# Editing a nanobody against a single-stranded DNA-binding protein

The target was single-stranded DNA-binding protein from Limosilactobacillus.

Target sequence: MISATIIGRLTRDPEQQQVGQYNVTHFTVASNSTRKNRDGEYDNTFVRCTVFGRQGDVIAQRFQKGQPIIVSGELSTSTWKDKQGQDRTSVEMSVQNFSFTLQDRFQNQSSGQDHVEEVSDDDMPF

Starting nanobody, numbered sequentially along the chain: QVQLVESGGGLVQVGGSLRLSCVVSGSNFNIYPVGWYRQAPGKRREMVADILSNGRINYAGSVKGRFTISRDNAKKTSYLQMNNVKPEDTGVYYCRLVSWESYWGQGTQVTVSS

Co-folded model of the target and the binder:
Amino acid sequence: MISATIIGRLTRDPEQQQVGQYNVTHFTVASNSTRKNRDGEYDNTFVRCTVFGRQGDVIAQRFQKGQPIIVSGELSTSTWKDKQGQDRTSVEMSVQNFSFTLQDRFQNQSSGQDHVEEVSDDDMPF
Amino acid sequence: QVQLVESGGGLVQVGGSLRLSCVVSGSNFNIYPVGWYRQAPGKRREMVADILSNGRINYAGSVKGRFTISRDNAKKTSYLQMNNVKPEDTGVYYCRLVSWESYWGQGTQVTVSS
């Protein structure tokens, strides 16, 4: 078991599906590296988050693309093949807890109002 | 690629027992819910039981107290223990892994005979 806390931003609006009596909520968090790479840029790590039940309902209602979030839970990896048949690895989290950042608690933001870095998901398994 | 393979179905007498297994491969099994669903002829597929990665379990009211769901994360396997089966338990039983997408197995037939 790997337990982690991740601070980052949603790459798109959360999506939900119904499973039995409860919803499952999916979203991806992009978290910047604290160190620059060889090109002088901060790399992003993408974590595919899954939340079952009421916490996910709250996330889907309160968070949108580009918004900062703090998540904690159990990490794992999955392997998939891309469009060219190459193996890719995704970092995934089963979310146990989430928090708003301090900025979110005092500000009303939308994906179209601030200079928010948005990440295309064309090269991701999700 | 994610694959789910159900096994253990078959013919069982009323009041009897049967254990279904679902082996999941190519997946992130340990962090996602696994569910069992069933579909009787002419009816919609319905949830029977699910078990979350944290061990929380939900049952449909019609099976509570008779069926037990479990998971073995080391084997990437979910089990559905069916006890005291009834004719209304007859149907095709499907395993579901709920991750970024929903993955389904091909199903295993359970037939309860009098």

All structures and binding outcomes here were predicted in silico, using a model and its interface score, rather than measured.

## N58A

The binder's N58, in CDR2, rested against target Y22 and was trimmed to alanine. Predicted affinity stayed about level, so the starting design remained the parent. A58 held no stable contact, but binder D50 reached target V19 and G20, and binder R96 hydrogen-bonded to the backbone of target Q18, perhaps offsetting the loss.

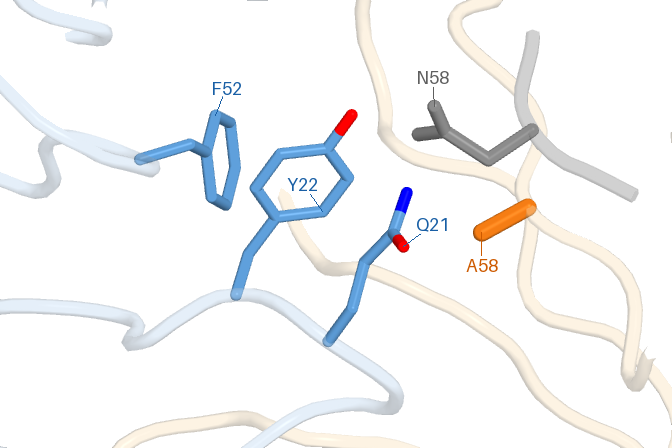
N58A, with the old side chain in gray, the new one in orange, and target Q21, Y22 and F52 in blue. In every panel, a dashed line is a polar contact in that particular model; the text goes by what most predictions agree on, which may be fewer bonds.

## E101D

In CDR3, E101 had no lasting contact with the target, and aspartate shortened it while keeping its charge. The calculation favored neither version, and the parent stayed. D101 also found no steady partner, which probably explained the tie.

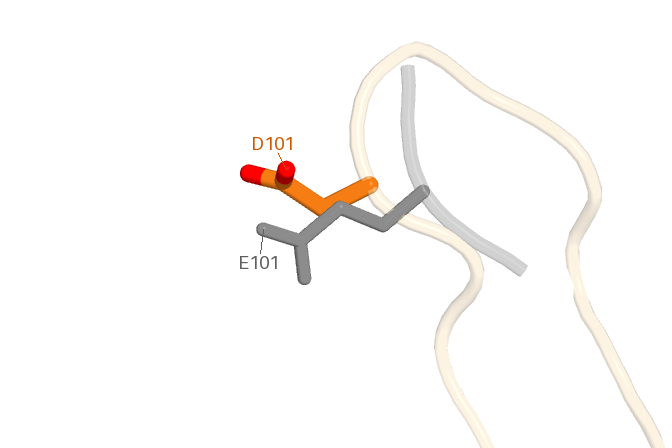
E101D, with no target residue near enough to draw.

## W100E

W100 in CDR3 lay against target H26, F27 and R48. Exchanging it for glutamate was computed to be unfavorable. The model could not place this mutant with confidence. An acid could in principle pair with target R48, but it apparently could not replace the broad indole ring.

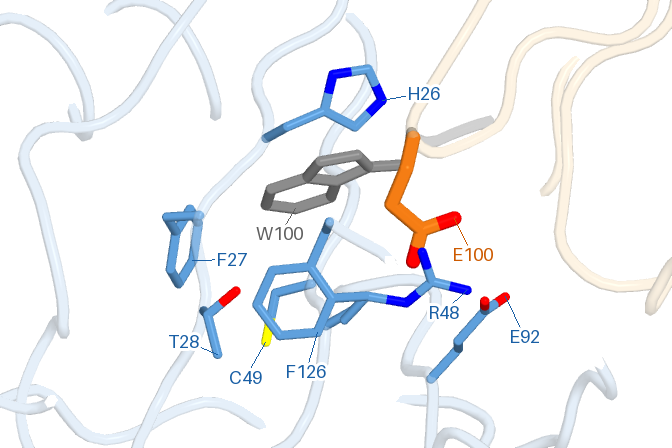
W100E laid onto the parent's pose, near target H26, F27 and R48.

## N28A

The CDR1 residue N28, which only grazed target T77, S78 and E92, became alanine. This mutant was superior by the score and became the parent. The backbone of A28 hydrogen-bonded to target S78, and binder N30 gained a hydrogen bond to target E74. Neither bond used the new side chain, suggesting that removing the amide let the loop settle differently.

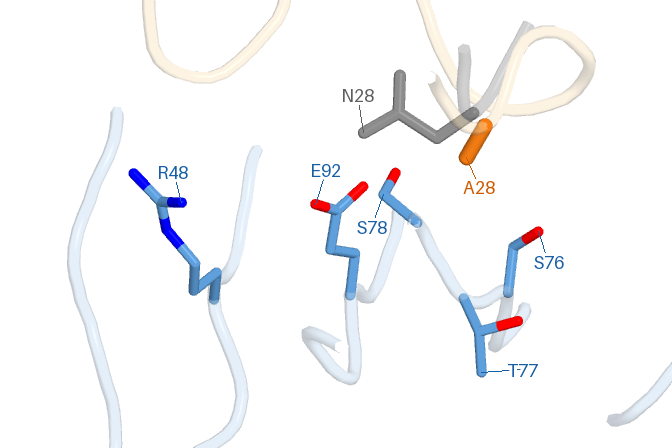
N28A beside target S76, T77, S78 and E92.

## I31L

I31 in CDR1 nestled against target E74, S76, E92, M93 and S94. With its isomer leucine there, the mutant was about as likely to bind, by the model, and was not carried forward. L31 touched the same residues, so this patch seemed indifferent to where the side chain branched.

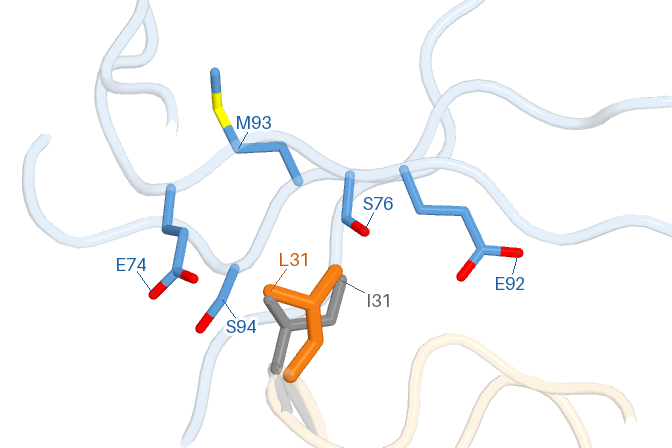
I31L among target E74, S76, E92, M93 and S94.

## P33L

Leucine replaced P33, a CDR1 residue that leaned on target F52. Predicted affinity rose, and the parent now carried N28A/P33L. L33 reached both Y22 and F52 of the target, and covering two aromatic rings with a longer hydrophobic side chain plausibly supplied the gain.

Other contacts shifted too. Binder N58 engaged target Q21 and Y22, and binder R96 met target V19, while hydrogen bonds from binder D50 to target Y22 and from binder S102 to target Q17 disappeared.

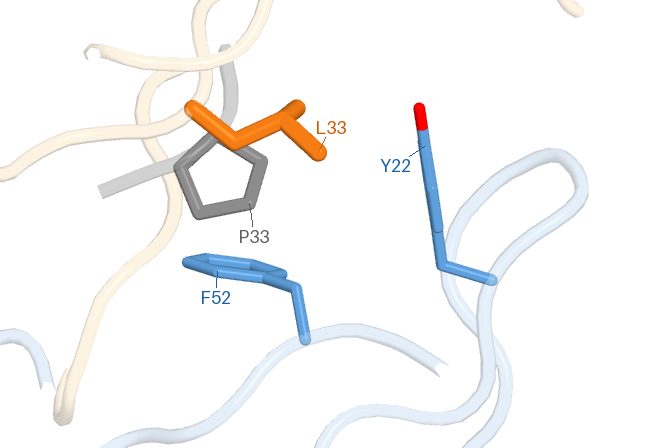
P33L with target Y22 and F52.

## W100D

In this parent, W100 of CDR3 covered target H26, F27, R48 and C49. Its replacement by aspartate was strongly disfavored by the calculation, and no reliable binding arrangement emerged. Like glutamate, this small charged residue presumably left the tryptophan's patch uncovered.

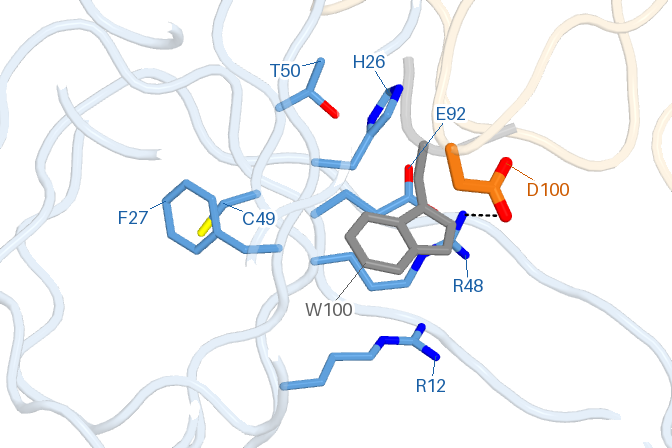
W100D near target H26, F27, R48 and C49.

## R56G

R56 in CDR2 only brushed target Y22, and glycine removed its side chain entirely. The mutant was inferior by the score. G56 still brushed Y22, so the contacts did not explain the result, though glycine may have made the loop too flexible.

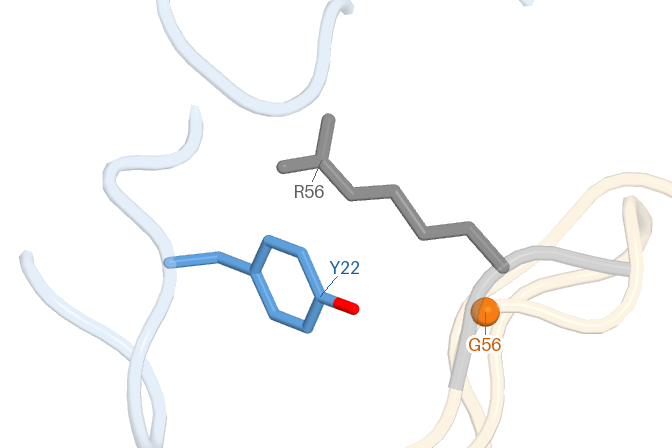
R56G next to target Y22.

## Y32L

The CDR1 residue Y32, then in marginal contact with target E92, was changed to leucine. Predicted affinity fell sharply, and the mutant's position on the target became uncertain. So light a contact hardly accounted for the drop; the ring may also have supported the shape of CDR1.

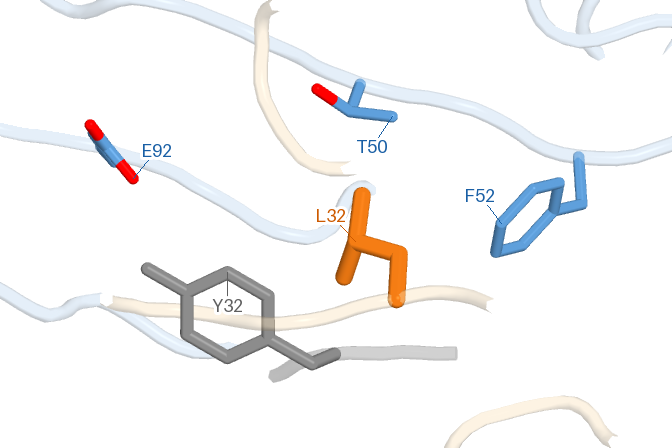
Y32L with target T50, F52 and E92.

## L52V

The binder's L52, in CDR2, sat against target Y22 and F52. Shortening it to valine made the mutant less likely to bind, by the model. V52 still met both rings, so any loss probably lay in how snugly the shorter side chain fitted.

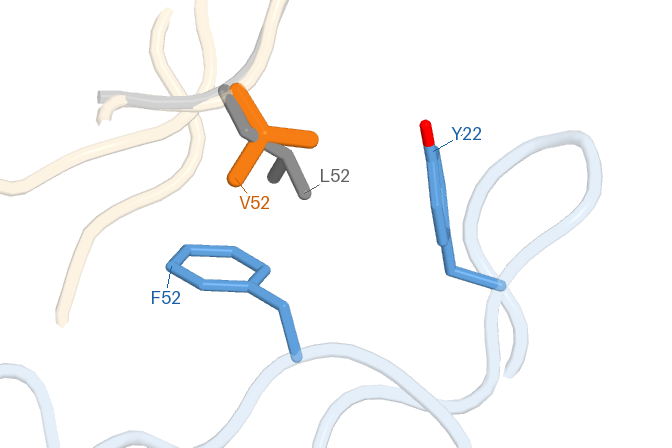
L52V beside target Y22 and F52.

## W100S

Serine took the place of W100, the CDR3 residue spanning target H26, F27, R48 and C49. The edit was computed to be highly unfavorable. S100 kept only the R48 contact, and a new salt bridge from binder E101 to that arginine did not compensate. Since a neutral residue also fared poorly, losing the large aromatic surface looked like the common cause at this position.

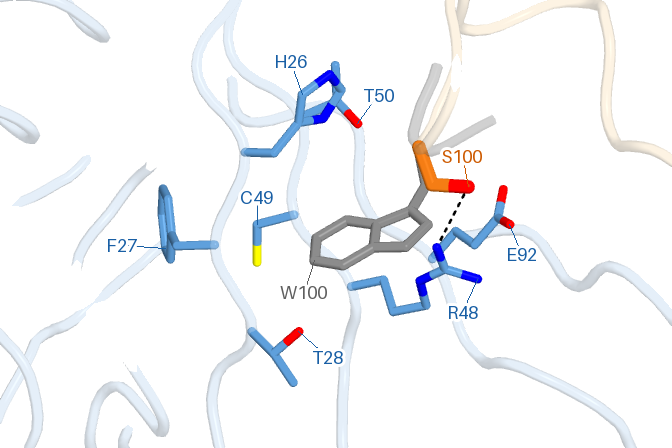
W100S amid target H26, F27, R48 and C49.

## L33S

L33 in CDR1, which bridged target Y22 and F52, was exchanged for serine. The calculation disfavored the mutant. S33 still touched F52, and both it and binder D50 hydrogen-bonded to target Y22, while binder N58 let go of target Q21 and Y22. The new polar bonds seemed worth less than leucine's hydrophobic cover.

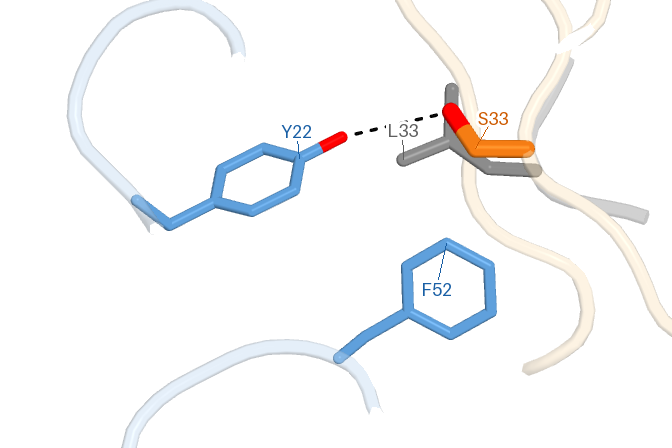
L33S with target Y22 and F52.

## A28L

By this stage, A28 in CDR1 only skimmed target S76 and T77. Enlarging it to leucine was computed to be favorable, making N28L/P33L the parent. L28 packed against target S78, and binder S27 hydrogen-bonded to target S76. Binder Y32 and M47 also gained contacts with target S94 and G20, respectively. Leucine is close to the original asparagine in size, so nonpolar character combined with reach was the likely advantage.

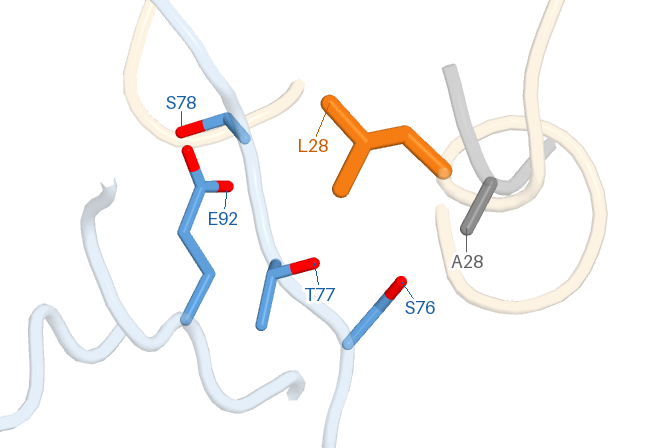
A28L alongside target S76, T77, S78 and E92.

## S53P

Proline was substituted for S53, a CDR2 residue at the fringe of target E74. Predicted affinity fell. P53 made no persistent contact, but there had been little to lose, and the cost may instead have come from proline constraining the backbone.

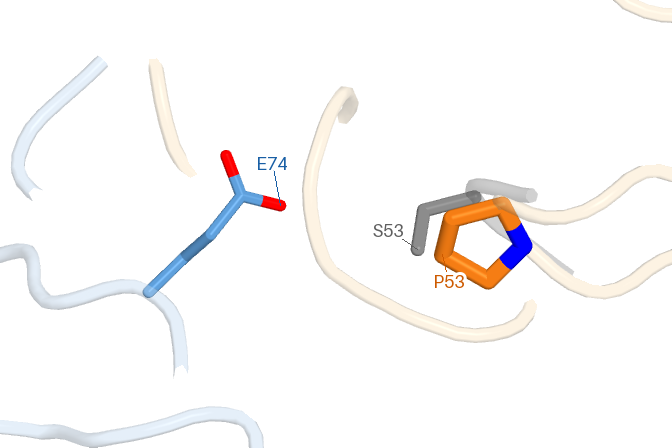
S53P near target E74.

## S99G

S99 in CDR3 lightly touched target H26, T50 and E92. With glycine there, the mutant was comparable by the score, and the parent was kept. The G99 backbone hydrogen-bonded to target H26, binder I31 and Y32 packed against target E92, and binder N58 against target Y22. In exchange, I31 lost its backbone bond to target S94, and Y32 left target T50 and F52. These changes apparently cancelled out.

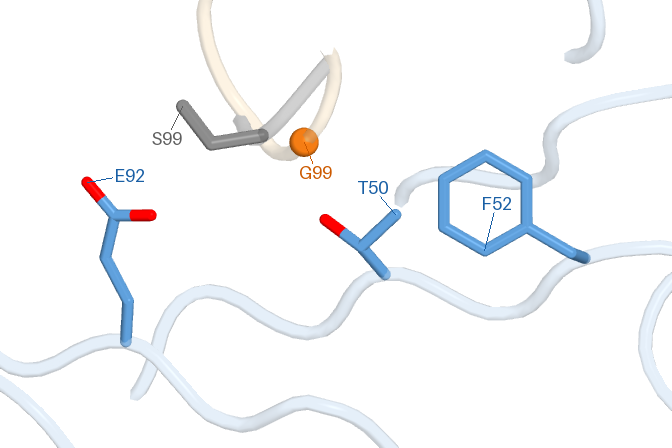
S99G with target T50, F52 and E92.

## S99W

The same serine, with its faint contacts to target H26, T50 and E92, was next changed to tryptophan. This mutant was far less likely to bind, by the model, which found no convincing placement for it. There was probably too little room for so large a ring.

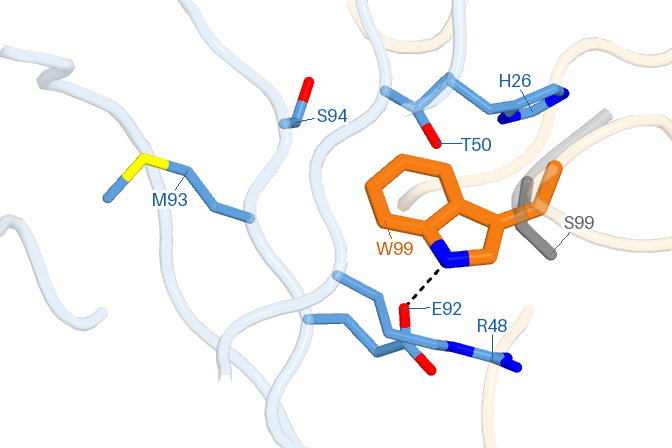
S99W among target H26, R48, T50 and E92.

## S99L

Leucine put an intermediate bulk at S99, which had skirted target H26, T50 and E92. The edit was disfavored by the calculation.

L99 lay against target T50, F52 and S94 and made backbone hydrogen bonds to H26 and T50, while binder L28, W100 and E101 gained contacts too. However, binder S27 and I31 lost their bonds to target S76 and S94, and binder Y32 came off target T50. Bulk here may have competed with CDR1 for space, consistent with the results for glycine and tryptophan.

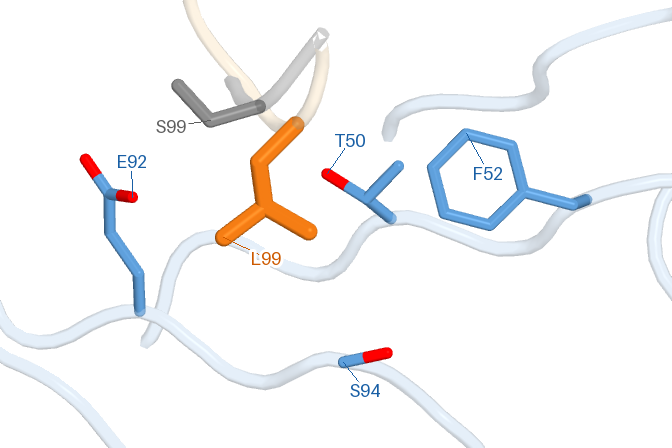
S99L beside target T50, F52, E92 and S94.

## Y32N

In this parent, Y32 of CDR1 rested on target T50, F52 and S94 and hydrogen-bonded to target E92. The asparagine mutant proved inferior by the score. N32 barely reached the first three residues and lacked the bond to E92. Together with Y32L, this suggested that neither a smaller polar residue nor an aliphatic one could stand in for tyrosine.

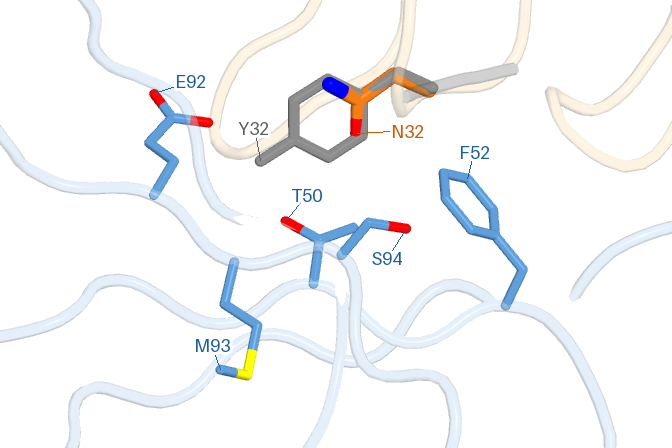
Y32N with target T50, F52, E92 and S94.

## The final design and what the target wants

The best design carried N28L/P33L and was far superior to the start by the score, with a confidently modelled interface.

Final sequence: QVQLVESGGGLVQVGGSLRLSCVVSGSLFNIYLVGWYRQAPGKRREMVADILSNGRINYAGSVKGRFTISRDNAKKTSYLQMNNVKPEDTGVYYCRLVSWESYWGQGTQVTVSS

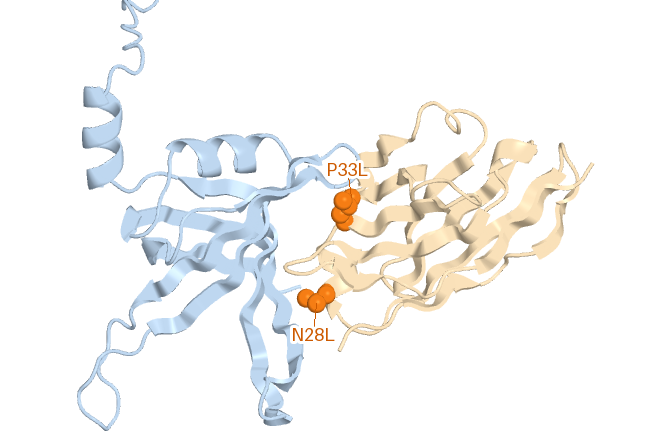
The whole final complex, with the target in pale blue, the binder in pale orange and the N28L/P33L side chains as orange spheres.

The predictions favored hydrophobic cover of the target's strands. Leucines at binder positions 33 and 52 suited target Y22 and F52, and leucine at 28 suited the surface at target S78. Two binder aromatics were preferred to every replacement tried: W100, on target H26, F27, R48 and C49, and Y32, on target T50, F52 and S94 with a hydrogen bond to E92.

Binder position 31 accepted isoleucine or leucine against target E74 and S94. Binder M47, D50, Y59, R96 and V98 lined the target's stretch from V19 to V24, but were never edited, so their preferences remained unknown.

The calculation disfavored small or acidic residues at binder position 100, smaller side chains in place of Y32, L33 or L52, bulk at 99, proline at 53 and glycine at 56. New hydrogen bonds and salt bridges did not rescue predicted affinity when they came at the expense of the packing made by L33 or W100.